The target was a DUF732 domain-containing protein from Mycobacteriaceae.

Target sequence: MSSWGTRLVASAAAAGALLGVGAGTAAAWPTPLTSDQIRYVNSARASFPTDDDTLMLVGSQMCRGLYTGKHAPDVIGEASASYGISPEQAAGVLSAARGSLCTQAPG

Starting binder: QSLKEKLEEFREKVKNLSPEEIEKLLDKLVDEIDDIDEEAKYLDKNPDVAKYFSAESDEKLYEKKQARLQ

All structures and binding effects described here were computed, and none was measured.

## Step 1: positions 26 and 59

Leu26→Ala + Glu59→Arg left predicted binding essentially unchanged, so the starting binder remained the parent sequence. Binder position 26, in helix 2, made no lasting contact with either side chain. In helix 5, Arg59 lay against the target's Tyr67 and Gln104 as the glutamate had, while a salt bridge from binder Glu39 to target Arg64 disappeared.

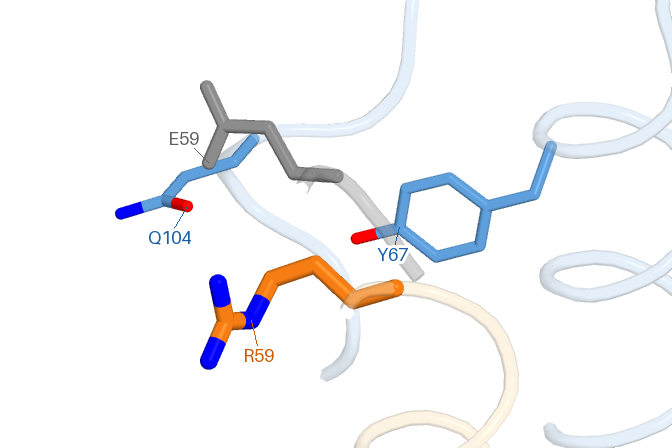
Glu59→Arg, with the old side chain in gray, the new one in orange and the target's Tyr67 and Gln104 in blue. Only one of the repeated predictions is pictured each time, with dashes for its possible hydrogen bonds; the text follows the consensus of the predictions, so the two can differ.

## Step 2: positions 37, 44 and 59

With Asp37→Arg + Asp44→Trp + Glu59→Asp, predicted binding was greatly reduced, and the edits were dropped. In the parent sequence, Asp37 grazed target Thr68, Asp44 had no stable partner, and Glu59 rested on target Tyr67 and Gln104. The variant could not be placed reliably on the target, so the loss could not be traced to any one edit.

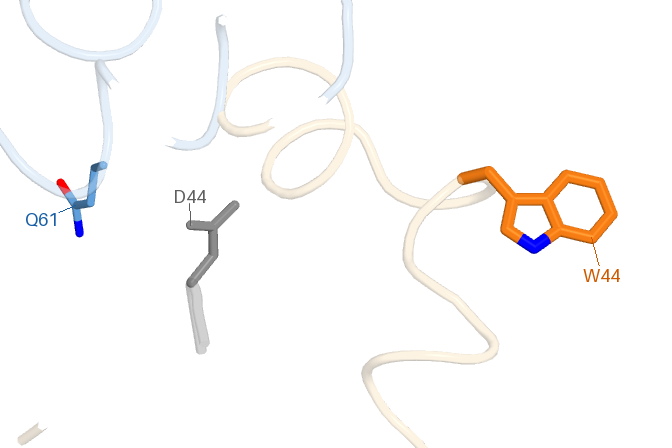
Asp44→Trp near target Gln61, with the variant overlaid on the earlier pose.

## Step 3: positions 26 and 39

The predicted effect of Leu26→Ala + Glu39→Phe was positive, and both edits were carried forward. Neither new side chain touched the target consistently. Binder Glu39 had formed a salt bridge with target Arg64, and Asp44, further along helix 3, now took over that role. This exchange may have suited the arginine, although neither edit was tested alone.

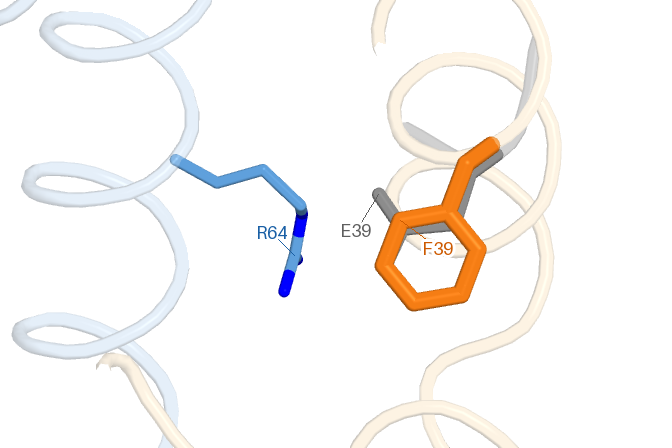
Glu39→Phe, shown with target Arg64.

## Step 4: positions 37 and 47

Asp37→Glu + Pro47→Val made the design far less likely to bind, by the model, and was discarded. Binder Asp37 had only brushed target Thr68, whereas Pro47 in helix 4 had sat against target Leu57. No dependable pose emerged for the variant. Losing proline's rigid ring may have disturbed the local backbone, but the glutamate could also have contributed.

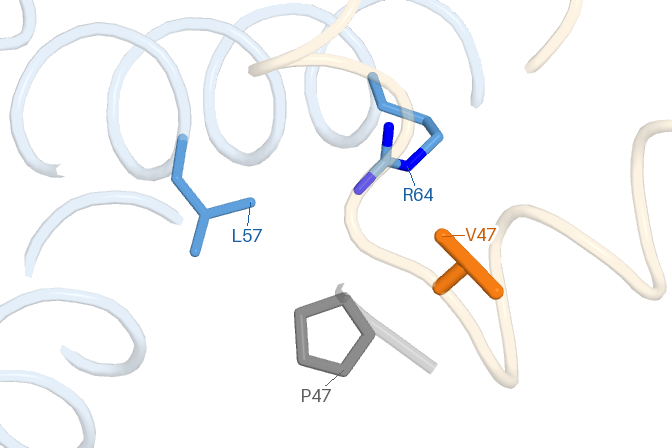
Pro47→Val near target Leu57 and Arg64, with the variant overlaid on the earlier pose.

## Step 5: positions 40 and 50

Ala40→Val + Ala50→Leu had a strongly negative predicted effect, and the parent sequence stood. Both binder alanines had met target Arg64, Ala40 closely and Ala50 only lightly. The variant's position on the target was uncertain. Plausibly, one or both of the larger side chains crowded the space around that arginine.

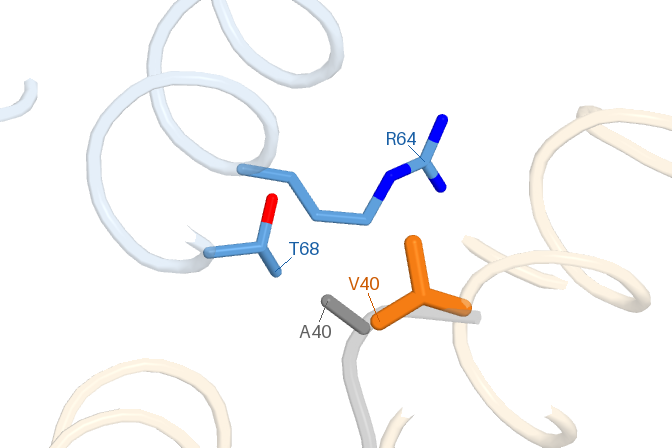
Ala40→Val with target Arg64 and Thr68.

## Step 6: position 59

Glu59→Gln improved predicted binding and entered the parent sequence. The glutamine lay against target Tyr67 and Gln104, just as the glutamate had. Because the edit removed a negative charge while preserving size and partners, the likeliest reading was that this patch disfavored an acid.

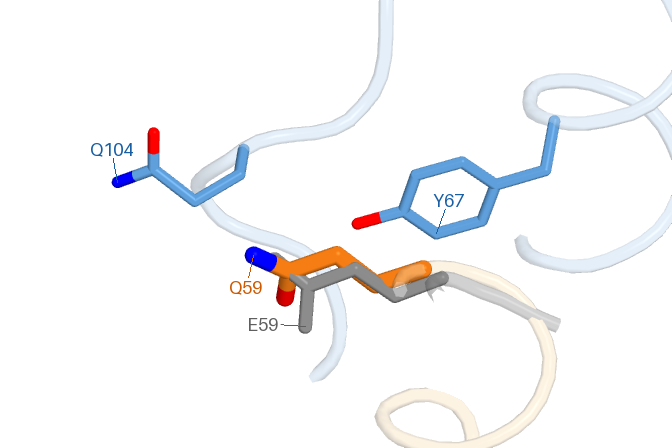
Glu59→Gln beside target Tyr67 and Gln104.

## Step 7: position 44

After Asp44→Asn, predicted binding was about the same, so the aspartate stayed. Its salt bridge to target Arg64 became a hydrogen bond in the variant. A neutral polar partner apparently served the arginine about as well as a charged one here.

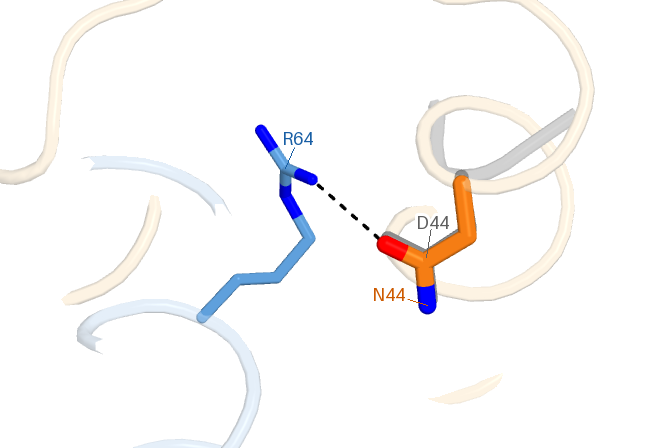
Asp44→Asn beside target Arg64.

## Step 8: positions 51 and 59

Lys51→Asn + Gln59→Lys reduced predicted binding and was not kept. Binder Asn51 still rested on target Trp29 and Pro30, and Lys59 stayed against target Tyr67 and Gln104, adding a hydrogen bond to the latter. Target Arg64 switched its salt bridge from binder Asp44 to Asp58. The contacts did not reveal which edit was costly.

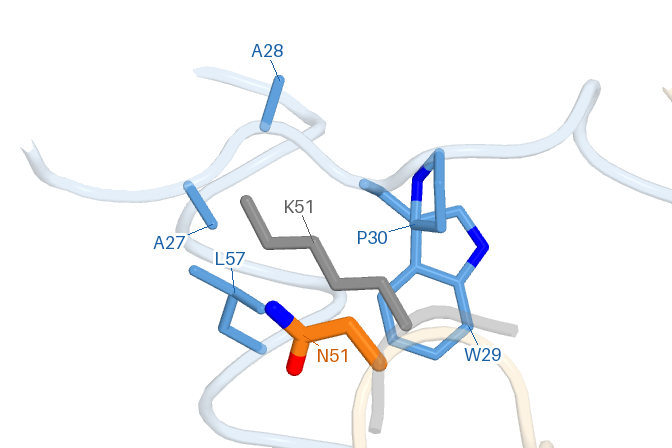
Lys51→Asn among target residues including Trp29, Pro30 and Leu57.

## Step 9: positions 37 and 58

For Asp37→Asn + Asp58→Pro, the predicted effect was strongly negative, and neither edit was retained. Binder Asn37 still grazed target Thr68, and Pro58 kept the aspartate's neighbors, target Arg64 and Tyr67. Binder Pro47 gained contact with target Leu57 and Gln59 hydrogen-bonded to target Tyr67, but Ala55 came away from target Cys63. Proline, which lacks a backbone amide hydrogen, may have distorted helix 5.

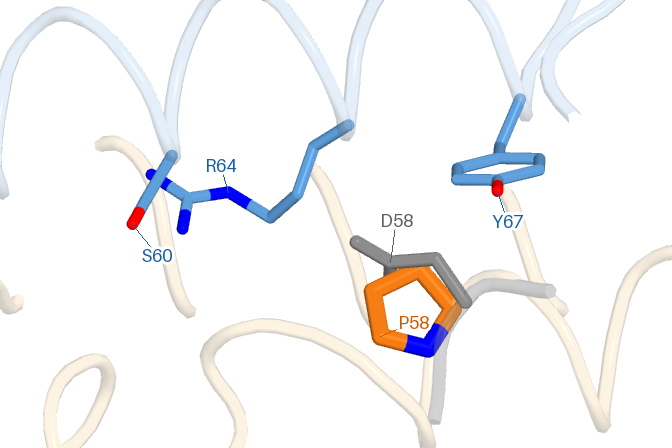
Asp58→Pro with target Ser60, Arg64 and Tyr67.

## Step 10: position 50

By the model, Ala50→Asn left the design much less likely to bind, and it was set aside. Where the alanine had skimmed target Arg64, the asparagine hydrogen-bonded to both Ser60 and Arg64, and binder Asp58 gained a salt bridge to that arginine. These gains did not explain the result. Fitting a larger polar group there, and stripping away its water, may have cost more than the bonds returned.

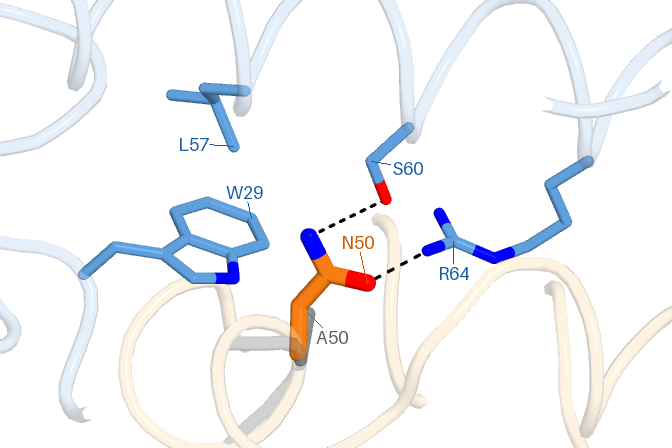
Ala50→Asn near target Trp29, Leu57, Ser60 and Arg64, with the old binder overlaid on the new pose.

## Step 11: position 59

Gln59→Arg had a positive predicted effect and was carried forward. The target partners remained Tyr67 and Gln104. Arginine's flat guanidinium group can lie favorably against aromatic rings and amides, which may have helped. The same residue had brought no gain in step 1, before Phe39 was present, so its value seemed to depend on the surrounding sequence.

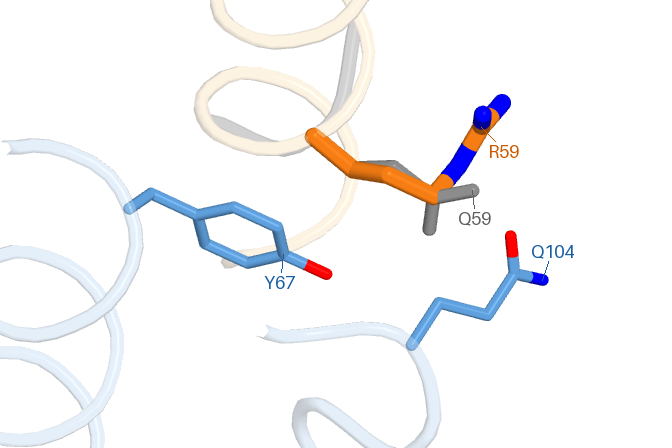
Gln59→Arg beside target Tyr67 and Gln104.

## Step 12: position 59

With Arg59→Lys, predicted binding was reduced, and the arginine stayed. The lysine touched target Tyr67 and hydrogen-bonded to Gln104, but no longer packed against that glutamine, and the binder shifted on the target. As both side chains are positive, the difference suggested that the shape of the end group mattered beyond its charge.

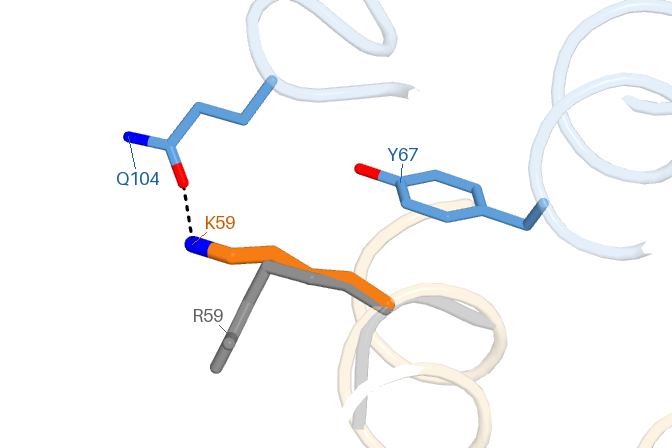
Arg59→Lys near target Tyr67 and Gln104, with the old binder overlaid on the new pose.

## Step 13: position 58

Asp58→Ile sharply reduced predicted binding, leaving the parent sequence as it was. The isoleucine sat against target Arg64 and Tyr67 like the aspartate, while binder Ile36 lost its contact with that tyrosine. The lost packing, or the removal of an acid near the arginine, may have been responsible.

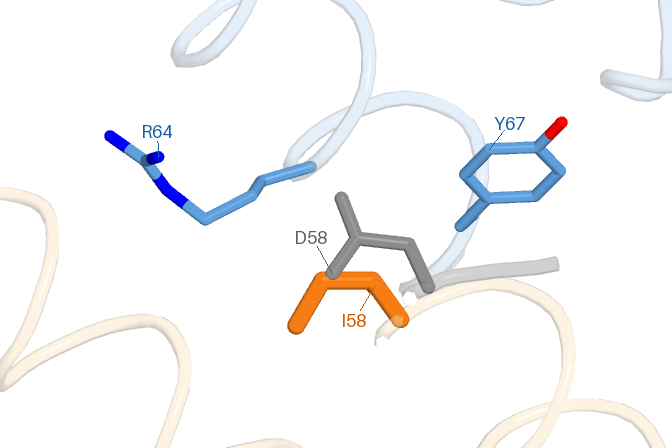
Asp58→Ile beside target Arg64 and Tyr67.

## Step 14: positions 36, 55 and 58

The predicted effect of Ile36→Val + Ala55→Leu + Asp58→Tyr was strongly negative, and the set was dropped. Binder Ile36 had covered target Tyr67 and Thr68, whereas the shorter valine scarcely reached Thr68. Leu55 added target Leu101 to its Cys63 contact, and Tyr58 remained on target Arg64 and Tyr67.

The binder moved, gaining a hydrogen bond from Arg59 to target Gln104 but pulling Ala40 off target Arg64 and Tyr62 off target Pro106. Extra bulk on helix 5 may have displaced it, though the edits were not separated.

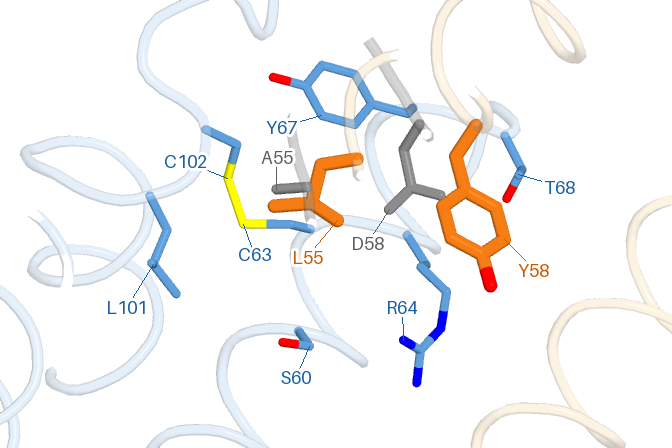
Ala55→Leu + Asp58→Tyr among target residues including Cys63, Arg64, Tyr67 and Leu101.

## Step 15: positions 11, 57 and 58

Arg11→Lys + Ser57→Asp + Asp58→Ile made the design more likely to bind, by the model, and all three edits were kept. Binder positions 11 and 57 had no persistent target contact before or after. Ile58 again lay on target Arg64 and Tyr67, and Ile36 again left the tyrosine. Binder Asp44 gained a salt bridge to target Lys70, while also approaching the like-charged target Glu78.

Since Ile58 alone had fared poorly in the same parent sequence, one or both companion edits made the difference. Asp57 may have replaced the negative charge lost next door, but it was never tested apart from Lys11.

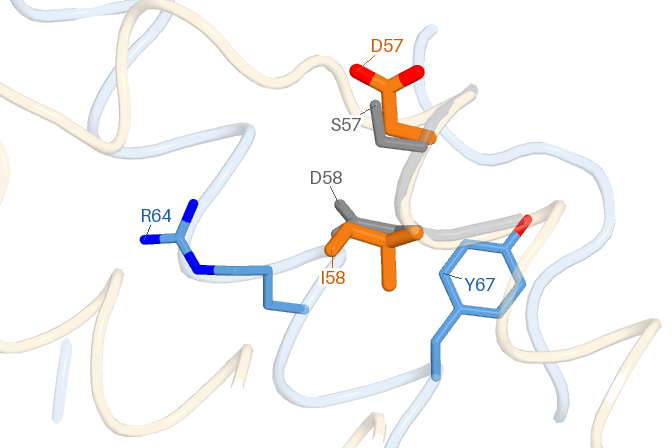
Ser57→Asp + Asp58→Ile near target Arg64 and Tyr67, with the old binder overlaid on the new pose.

## Step 16: position 40

Ala40→Asn greatly reduced predicted binding and was rejected. The asparagine kept the contact with target Arg64, added a hydrogen bond to it and reached target Thr68. However, the binder shifted, lifting Tyr52 from target Pro30 and Ala55 from target Cys63. Together with step 5, this suggested that position 40 had little room to spare.

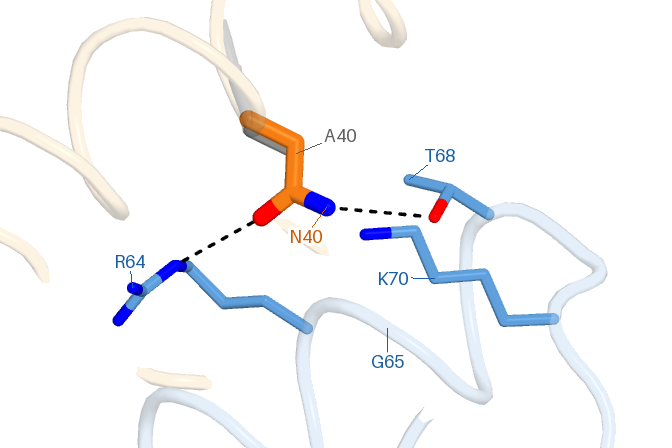
Ala40→Asn with target Arg64, Gly65, Thr68 and Lys70.

## The resulting design and what the target favored

The best design came from step 15 and was far more likely to bind, by the model, than the starting binder. It carried Arg11→Lys + Leu26→Ala + Glu39→Phe + Ser57→Asp + Asp58→Ile + Glu59→Arg, and its interface was predicted with confidence.

Final binder: QSLKEKLEEFKEKVKNLSPEEIEKLADKLVDEIDDIDEFAKYLDKNPDVAKYFSAEDIRKLYEKKQARLQ

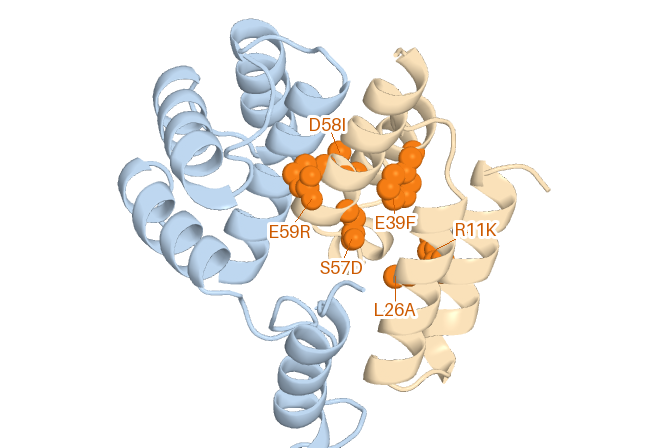
The whole final complex, with the target in pale blue, the binder in pale orange and side chains that differ from the start as orange spheres.

The predictions favored a binder fitted around the target's Arg64 and Tyr67. From helix 3, a small Ala40 and a hydrophobic Leu43 met the arginine, Ile36 rested on target Thr68, and Asp44 paired with target Arg64 and Lys70. Asparagine had served about as well at 44 before the Lys70 bridge appeared. From helix 4, the long Lys51 lay on target Trp29 and Pro30, and the aromatic Tyr52 on Pro30.

In helix 5, Ala55 met target Cys63 and Leu101, and Tyr62 covered target Tyr67 and Pro106. At binder position 59, with Phe39 present, the predictions preferred arginine to glutamine or lysine, and glutamine to glutamate. Isoleucine at 58 was favored only in the company of Asp57 and Lys11.

The predictions argued against enlarging the binder's alanines at 40 and 50 and, less certainly because other edits came along, against replacing Pro47 or putting proline or tyrosine at 58. An added hydrogen bond was a poor guide: those gained by Asn40, Asn50 and Lys59 all came with reduced predicted binding.